Scientist: How does an antibody grip a surface made largely of small side chains, hydroxyls and exposed backbone, with the occasional acid? That is the problem posed by this site on a fibronectin type III domain-containing protein from Bacillaceae.

The target is: TDLRNRGKQQVNSLTKKLLPDAPAGLTAGTPTATSVSLSWEAVTHESGISEYRIYQDGVQVGTSATSSYQVTGLTAETTYNFEVTTVSQGIESNKSVAVSVTTAAA

The starting Fv is: VH: EVQLVESGAEVKKPGSSVKVSCKASGGTSSDYMITWVRQAPGQGLEWVGGFHSLSGVTNYAQKFQGRVTITADESTSTAYMELTSLTSEDTAVYYCARRSLSTGESDEPWGQGTLVTVSS VL: DIQLTQSPSSLSASVGDRVTITCQASQDVRKYLNWYQQKPGKAPNLLIYDASNLQTGVPSRFRGSGSGTDFTFTISSLQPEDIATYYCQQRNAIPWTFGQGTRLEIK

The predicted pose of the binder on its target:
Amino acid sequence: TDLRNRGKQQVNSLTKKLLPDAPAGLTAGTPTATSVSLSWEAVTHESGISEYRIYQDGVQVGTSATSSYQVTGLTAETTYNFEVTTVSQGIESNKSVAVSVTTAAA
Amino acid sequence: EVQLVESGAEVKKPGSSVKVSCKASGGTSSDYMITWVRQAPGQGLEWVGGFHSLSGVTNYAQKFQGRVTITADESTSTAYMELTSLTSEDTAVYYCARRSLSTGESDEPWGQGTLVTVSS
Amino acid sequence: DIQLTQSPSSLSASVGDRVTITCQASQDVRKYLNWYQQKPGKAPNLLIYDASNLQTGVPSRFRGSGSGTDFTFTISSLQPEDIATYYCQQRNAIPWTFGQGTRLEIK
Repeated sequence: TDLRNRGKQQVNSLTKKLLPDAPAGLTAGTPTATSVSLSWEAVTHESGISEYRIYQDGVQVGTSATSSYQVTGLTAETTYNFEVTTVSQGIESNKSVAVSVTTAAA
Repeated sequence: EVQLVESGAEVKKPGSSVKVSCKASGGTSSDYMITWVRQAPGQGLEWVGGFHSLSGVTNYAQKFQGRVTITADESTSTAYMELTSLTSEDTAVYYCARRSLSTGESDEPWGQGTLVTVSS
Repeated sequence: DIQLTQSPSSLSASVGDRVTITCQASQDVRKYLNWYQQKPGKAPNLLIYDASNLQTGVPSRFRGSGSGTDFTFTISSLQPEDIATYYCQQRNAIPWTFGQGTRLEIK
């Protein structure tokens, strides 16, 4: 049996245990012309959760220690896509299902 | 241990509104989600919407968008669901459920249900 | 919206039987699929969360499995107090949706 194959299987197993889940239930509140609040279901992990990261159109715009985040600095009447990830011990999850938000008129 | 008590049964005429309350006792978490689920007589469960306490974010099922408002009053630990423009198809038992979003066990208490009857 | 289809819609079984109910999602819900028990005149009661985790205080004869789109709920040995309607619910994406329910009766 190839030792590389056994080592690869062990690494895959450890990665599965270490990788946190992406948040479920990402939701946006009613936006203003320049902001929107996001919330999601809390993620649990054996090693705990250190933070959530918030992405706006693929670019990280913030972090949160809890299951919510207020995005600011947005442009009126503009559509944005938001995603959130979970971080546990420096390991970042896949991105959540995106939520699409169109800001209000000024 | 969190317990949820809902307001009493209501009989309403078509076109009116109803506001159901859901009072929590025993909870200390400020980070929680309230959800509202209804069940028409002899039918299955239908999600109406939810409210996240810290962010104030609400979300509603599309069929209720524009007719439902979910709010909460932290000082009384009470959540509310108001449904307007009632029709006979809104006759149902309305349940609230609460889940703490703090780390730890995900207990999910439910209220006893509030029967809303819409008849002419 | 993610539709959840339960099978069967109703069933009758004898005390001691193994009961199996399935839930199929129209889209991937990962592990975020819950099972609820509702007895007549009562609020729903969460039994299984995130596909396979037994809620505190729920008897071990109840079991859930699956991921993605295909989920299974099993009662290993049916008891008289298990007469109820069972619902699956997904919480992967808003709106949260329920299956149509499975009514379980004792022969």

Colleague: Everything we say about structures and binding comes from computation, not measurement. Numbering is sequential along each chain. Binder residues carry HC or LC, for heavy or light chain, and the rest are the target's.

At the outset, CDR-H2 lies against the strand bearing Ser37 and Ser39, while the light chain follows the loop from Asp21 to Gly25. LC Lys31 pairs with Asp21, and HC Arg99 with Glu41. Each trial is compared with the incumbent, the best design so far.

Scientist: If you try HC Ser55 to Gly, in CDR-H2, what do you anticipate for binding?

Colleague: A predicted improvement, so the mutation stays. The serine only grazes Ser37, Leu38, Ser39 and Ser68, and glycine still brushes Ser37 and Ser68. No new contact explains the gain, though glycine may let this version of the loop settle more easily.

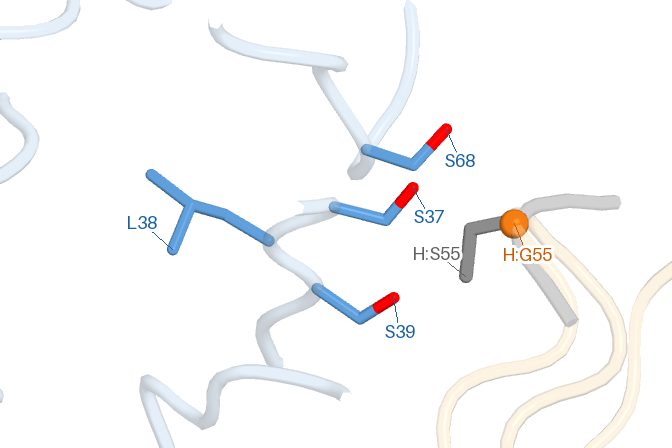
HC Ser55 to Gly near Ser37, Leu38, Ser39 and Ser68, with the old side chain gray, the new one orange and target residues blue. The close-ups each come from a single predicted structure, whose polar contacts are dashed; a bond that most other predictions lack is treated as absent in the text.

Scientist: For LC Ala93 to Thr, in CDR-L3, which way does binding move?

Colleague: Upward, in the prediction, and this is carried forward too. Both residues lightly touch Val97, and HC Asn59 loses its hydrogen bond to Thr27. Threonine's extra bulk may suit the nonpolar valine, but the contacts show no clear cause.

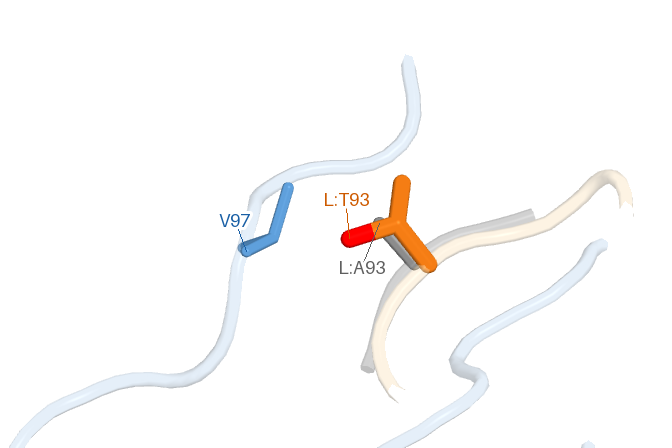
LC Ala93 to Thr beside Val97.

Scientist: Is HC Leu54 to Phe, together with HC Thr58 to Gln, likely to harm binding?

Colleague: Yes, the predicted harm is large. In the incumbent, these CDR-H2 residues sit at the margin, the leucine skimming Ser39 and Thr66 through Ser68, the threonine Ala28 and Gly29. The variant has no reliable placement on the target, and we cannot tell which mutation is responsible.

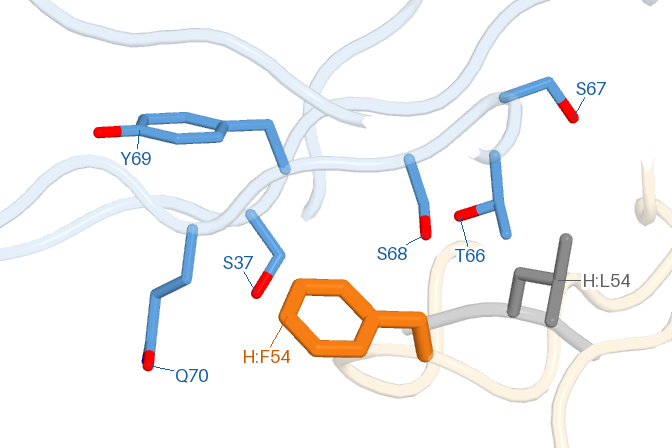
HC Leu54 to Phe near Ser37 and Thr66 through Gln70.

Scientist: What would you expect from HC His52 to Tyr, in the same loop?

Colleague: A steep predicted decline. The histidine rests against Ser39 and Ser67, hydrogen bonding to Ser67 and the Trp40 backbone. With tyrosine, no convincing complex emerges. Perhaps the loop, as it stands here, cannot accommodate a longer ring or replace those bonds.

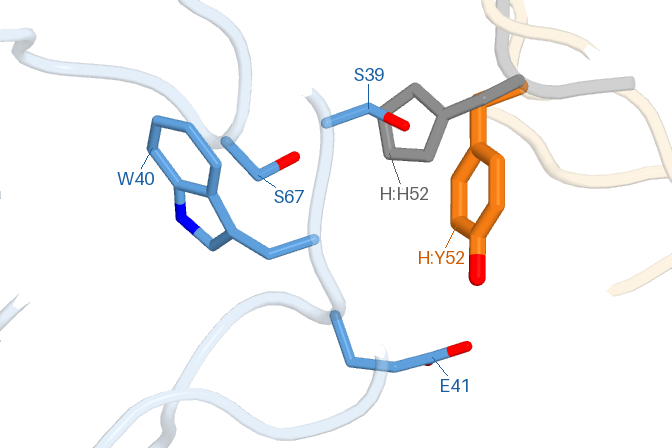
HC His52 to Tyr, overlaid on the earlier pose near Ser39, Trp40, Glu41 and Ser67.

Scientist: Which direction does binding take with HC Val57 to Ser, also in CDR-H2?

Colleague: Sharply downward, as modelled. Valine lies against Ser37 and Ser39, whereas the serine variant finds no dependable position. A small polar group probably cannot replace the nonpolar cover that valine gives this strand.

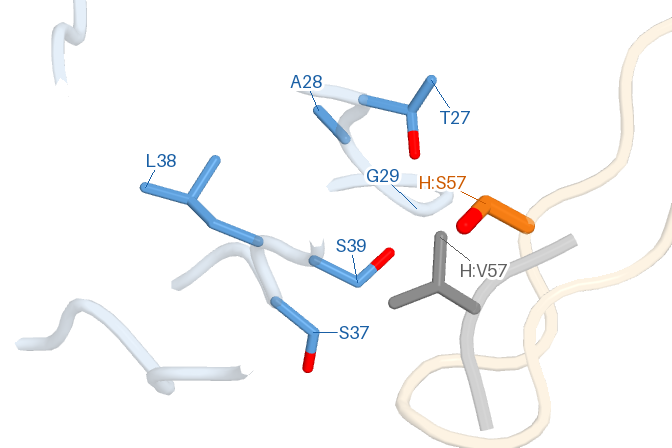
HC Val57 to Ser near Thr27 through Gly29 and Ser37 through Ser39.

Scientist: Would HC Thr58 to Ile, on its own, be harmful?

Colleague: Yes, very much so by prediction. Threonine hardly reaches Ala28 and Gly29, yet isoleucine leaves the binding arrangement uncertain. Such faint contacts don't explain that, so threonine may matter to the shape of CDR-H2 itself.

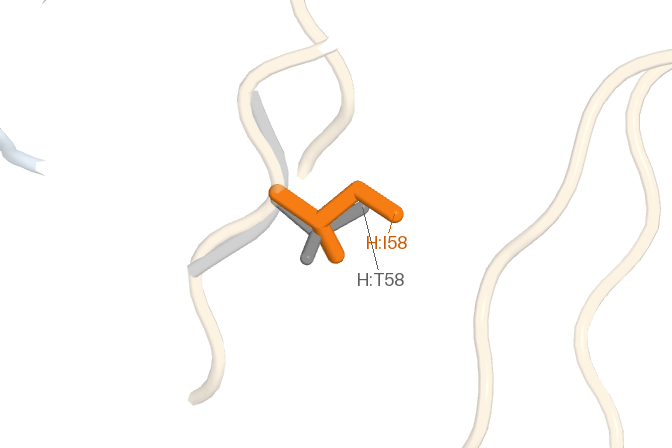
HC Thr58 to Ile, with no target residue near enough to draw.

Scientist: Suppose you try HC Val57 to Tyr. What happens?

Colleague: Predicted binding falls a long way. Valine's fit against Ser37 and Ser39 gives way to no credible pose. Since serine also fares badly, I infer that this spot needs a compact nonpolar group, and that tyrosine is too bulky.

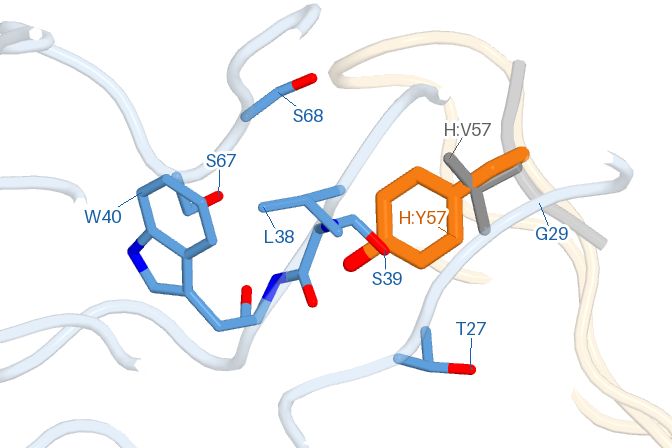
HC Val57 to Tyr, overlaid on the earlier pose near Thr27, Gly29, Leu38 through Trp40, Ser67 and Ser68.

Scientist: For LC Arg91 to Ile, in CDR-L3, is the change up or down?

Colleague: Far down, computationally. Arginine makes only glancing contact with Ala24, Gly25 and Glu41, but the isoleucine variant cannot be placed with confidence. Positive charge near Glu41 may matter more than that light contact suggests.

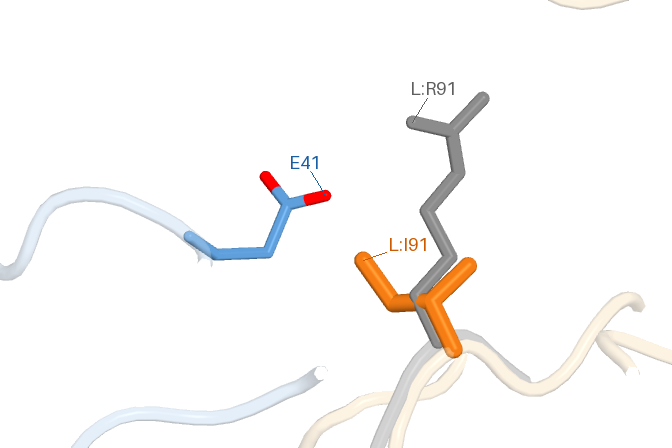
LC Arg91 to Ile, overlaid on the earlier pose near Glu41.

Scientist: Is HC Thr103 to Glu, in CDR-H3, likely to hurt?

Colleague: No, it is predicted to be about neutral, so the incumbent stands. Glutamate settles against Thr44, which threonine only brushes, and HC Asn59 regains its bond to Thr27. Added contact need not mean a better design.

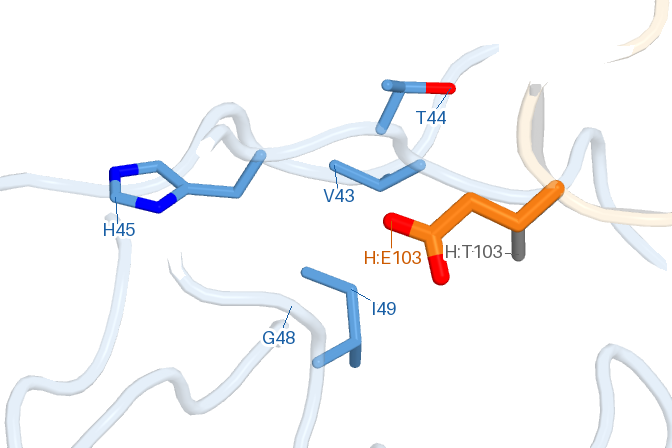
HC Thr103 to Glu near Val43, Thr44, His45, Gly48 and Ile49.

Scientist: What do you anticipate from HC Leu54 to Tyr with HC Thr58 to Ser?

Colleague: A large predicted decline. The incumbent's light touches, around Ser39 and Thr66 through Ser68 and at Ala28 and Gly29, give way to an unresolved complex. The ring might crowd the target, or serine might support the loop less well. This trial cannot separate the two.

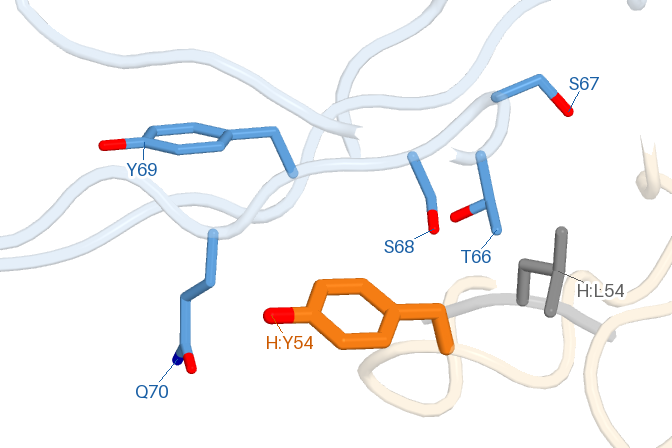
HC Leu54 to Tyr near Thr66 through Gln70.

Scientist: And the direction for LC Arg91 to Ser?

Colleague: Strongly downward in the model. Again the arginine near Ala24, Gly25 and Glu41 is gone, and no trustworthy pose remains. A small polar residue does no better than a hydrophobic one, which points to arginine's charge or reach.

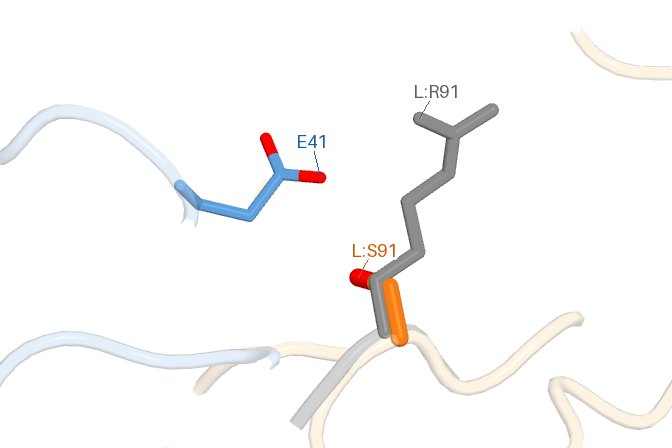
LC Arg91 to Ser, overlaid on the earlier pose near Glu41.

Scientist: Is LC Trp96 to Arg, in CDR-L3, likely to be harmful?

Colleague: No, it is predicted to be highly beneficial and becomes the incumbent. Tryptophan only leans on Glu41, whereas arginine forms a salt bridge with it. A carboxylate that loses water on binding needs polar partners, which plausibly explains the gain. Elsewhere, HC Val57 gains contact with Gly29, HC Asn59 bonds to Thr27, and LC Tyr32 trades its hydrogen bond to Asp21 for one to the Ala22 backbone.

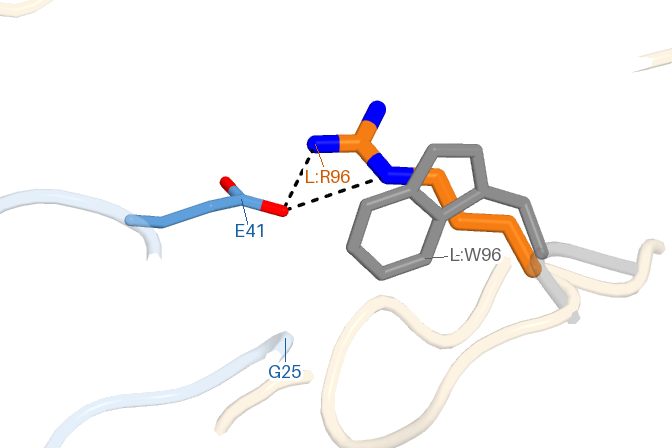
LC Trp96 to Arg near Gly25 and Glu41.

Scientist: If you try LC Thr93 to Gly, what follows?

Colleague: A predicted decline. In this incumbent the threonine sits against Val97. Glycine keeps no lasting contact with the target, and the bond from HC Asn59 to Thr27 disappears. With alanine also trailing threonine, some bulk beside Val97 seems useful.

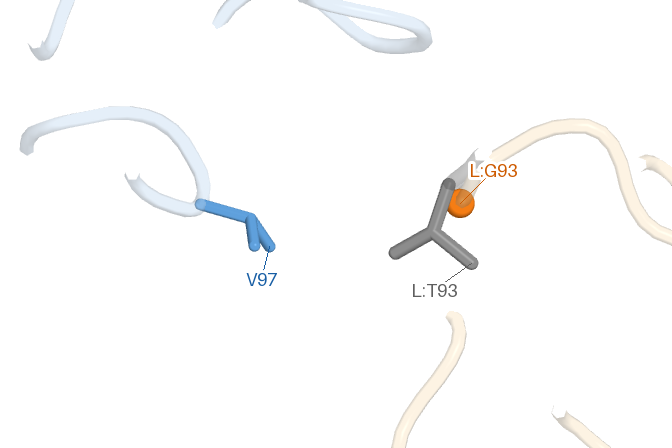
LC Thr93 to Gly beside Val97.

Scientist: Which way does binding go with LC Arg91 to Phe plus LC Arg96 to Leu?

Colleague: Steeply downward, by prediction. Both arginines now form salt bridges with Glu41. Without them the binder takes a different pose, where phenylalanine meets the target's Gln89 and makes a backbone hydrogen bond with its Gly90, which leucine just grazes. The mutations can't be judged separately, but losing the charges likely unmoors the binder from Glu41.

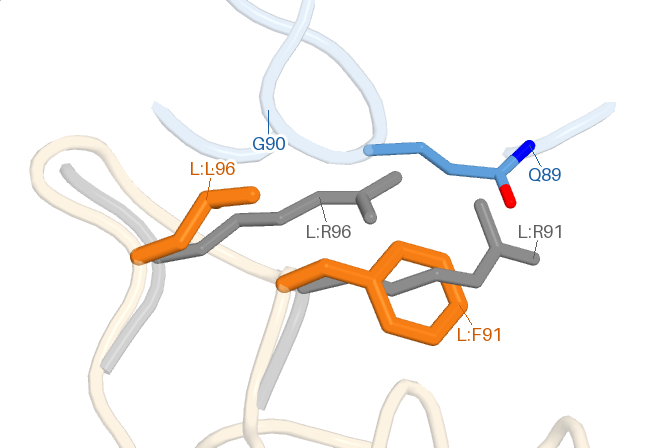
LC Arg91 to Phe and LC Arg96 to Leu near the target's Gln89 and Gly90, with the old binder overlaid on the new pose.

Scientist: Does HC Leu54 to Glu risk harming binding?

Colleague: Yes, it is predicted to bind less well. Leucine now lies against Ser67, and its backbone hydrogen bonds to Ser39. Glutamate merely skims Ser39 and Thr66 through Ser68, while HC Asn59 loses its hold on Thr27. This uncharged patch probably offers little to repay stripping water from an acid.

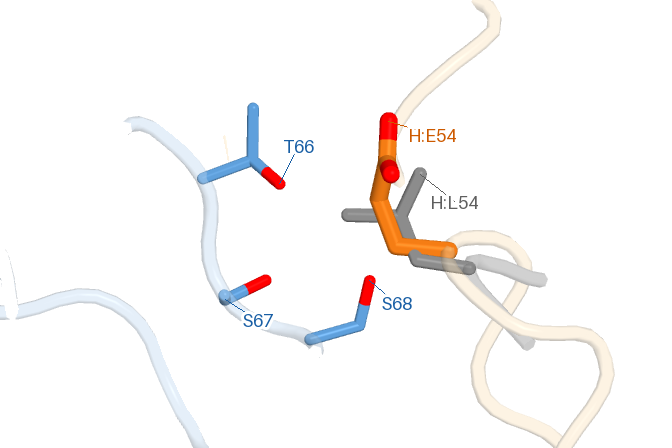
HC Leu54 to Glu near Thr66, Ser67 and Ser68.

Scientist: What would you expect from HC His52 to Tyr together with HC Gly55 to Ser?

Colleague: A predicted improvement, and both are carried forward. Tyrosine gives up histidine's contact with Ser67 and bond to the Trp40 backbone, and lies across Thr27 and Ser39. Serine hydrogen bonds to Ser39, where glycine only brushed Ser37 and Ser68. HC Leu54 shifts from Ser67 to Thr66, and HC Val57 leaves Ser39. HC Arg99 gains a hydrogen bond to the Ala42 backbone, and LC Arg91 a backbone bond with Gly25.

Each of these residues fared worse earlier without the other, so they may cooperate. But LC Arg96 has also arrived since, so the cause isn't isolated.

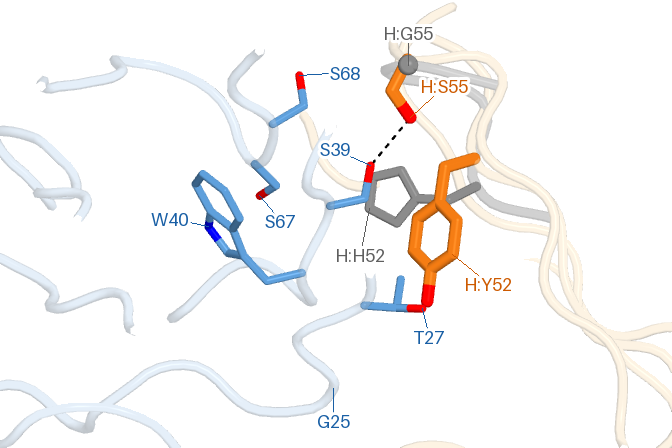
HC His52 to Tyr and HC Gly55 to Ser near Gly25, Thr27, Ser39, Trp40, Ser67 and Ser68.

Scientist: For LC Arg91 to Val, what is the direction?

Colleague: Far downward, as computed. Arginine supplies a salt bridge to Glu41 and a backbone bond to Gly25, and the valine variant has no well-defined pose. Like isoleucine and serine, valine is short and uncharged, so it presumably cannot serve that acid.

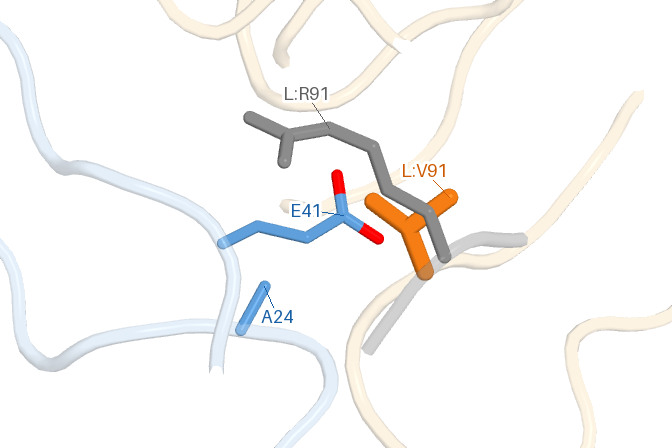
LC Arg91 to Val, overlaid on the earlier pose near Ala24 and Glu41.

Scientist: Which design comes out best overall?

Colleague: The one with HC Tyr52, LC Thr93 and LC Arg96, and with HC Ser55 restored. It is predicted to bind far better than the start, with a confidently modelled interface.

Its sequence is: VH: EVQLVESGAEVKKPGSSVKVSCKASGGTSSDYMITWVRQAPGQGLEWVGGFYSLSGVTNYAQKFQGRVTITADESTSTAYMELTSLTSEDTAVYYCARRSLSTGESDEPWGQGTLVTVSS VL: DIQLTQSPSSLSASVGDRVTITCQASQDVRKYLNWYQQKPGKAPNLLIYDASNLQTGVPSRFRGSGSGTDFTFTISSLQPEDIATYYCQQRNTIPRTFGQGTRLEIK

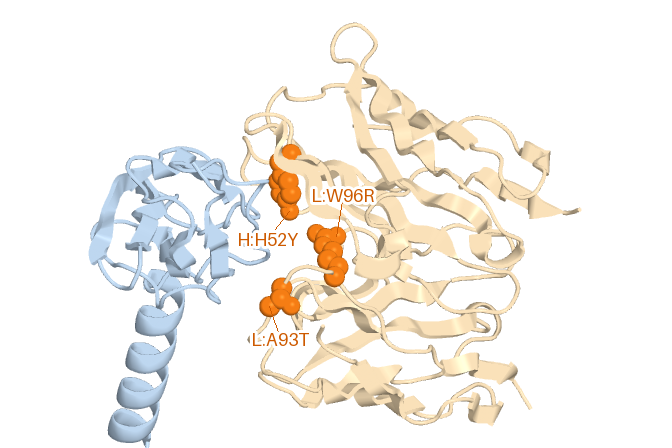
The whole final complex, with the target pale blue, the binder pale orange and side chains that differ from the start as orange spheres.

Scientist: So what does this target want from a binder?

Colleague: Above all, the predictions favor positive charge around Glu41, from LC Arg91 and LC Arg96 alongside HC Arg99. Along the loop from Asp21 to Gly25, the model keeps LC Lys31 paired with the acid, and hydrogen bonds to exposed backbone from LC Arg30, LC Tyr32, LC Arg91 and LC Asn92. Beside Val97, the predictions favor the modest bulk of LC Thr93.

Around Ser37 and Ser39, they favor a compact nonpolar HC Val57, with HC Tyr52 and HC Ser55 taken together, and HC Leu54 and HC Thr58 left in place. They argue against uncharged replacements for LC Arg91, glycine at LC 93, an acid at HC 54, and either a small polar group or a large ring at HC 57.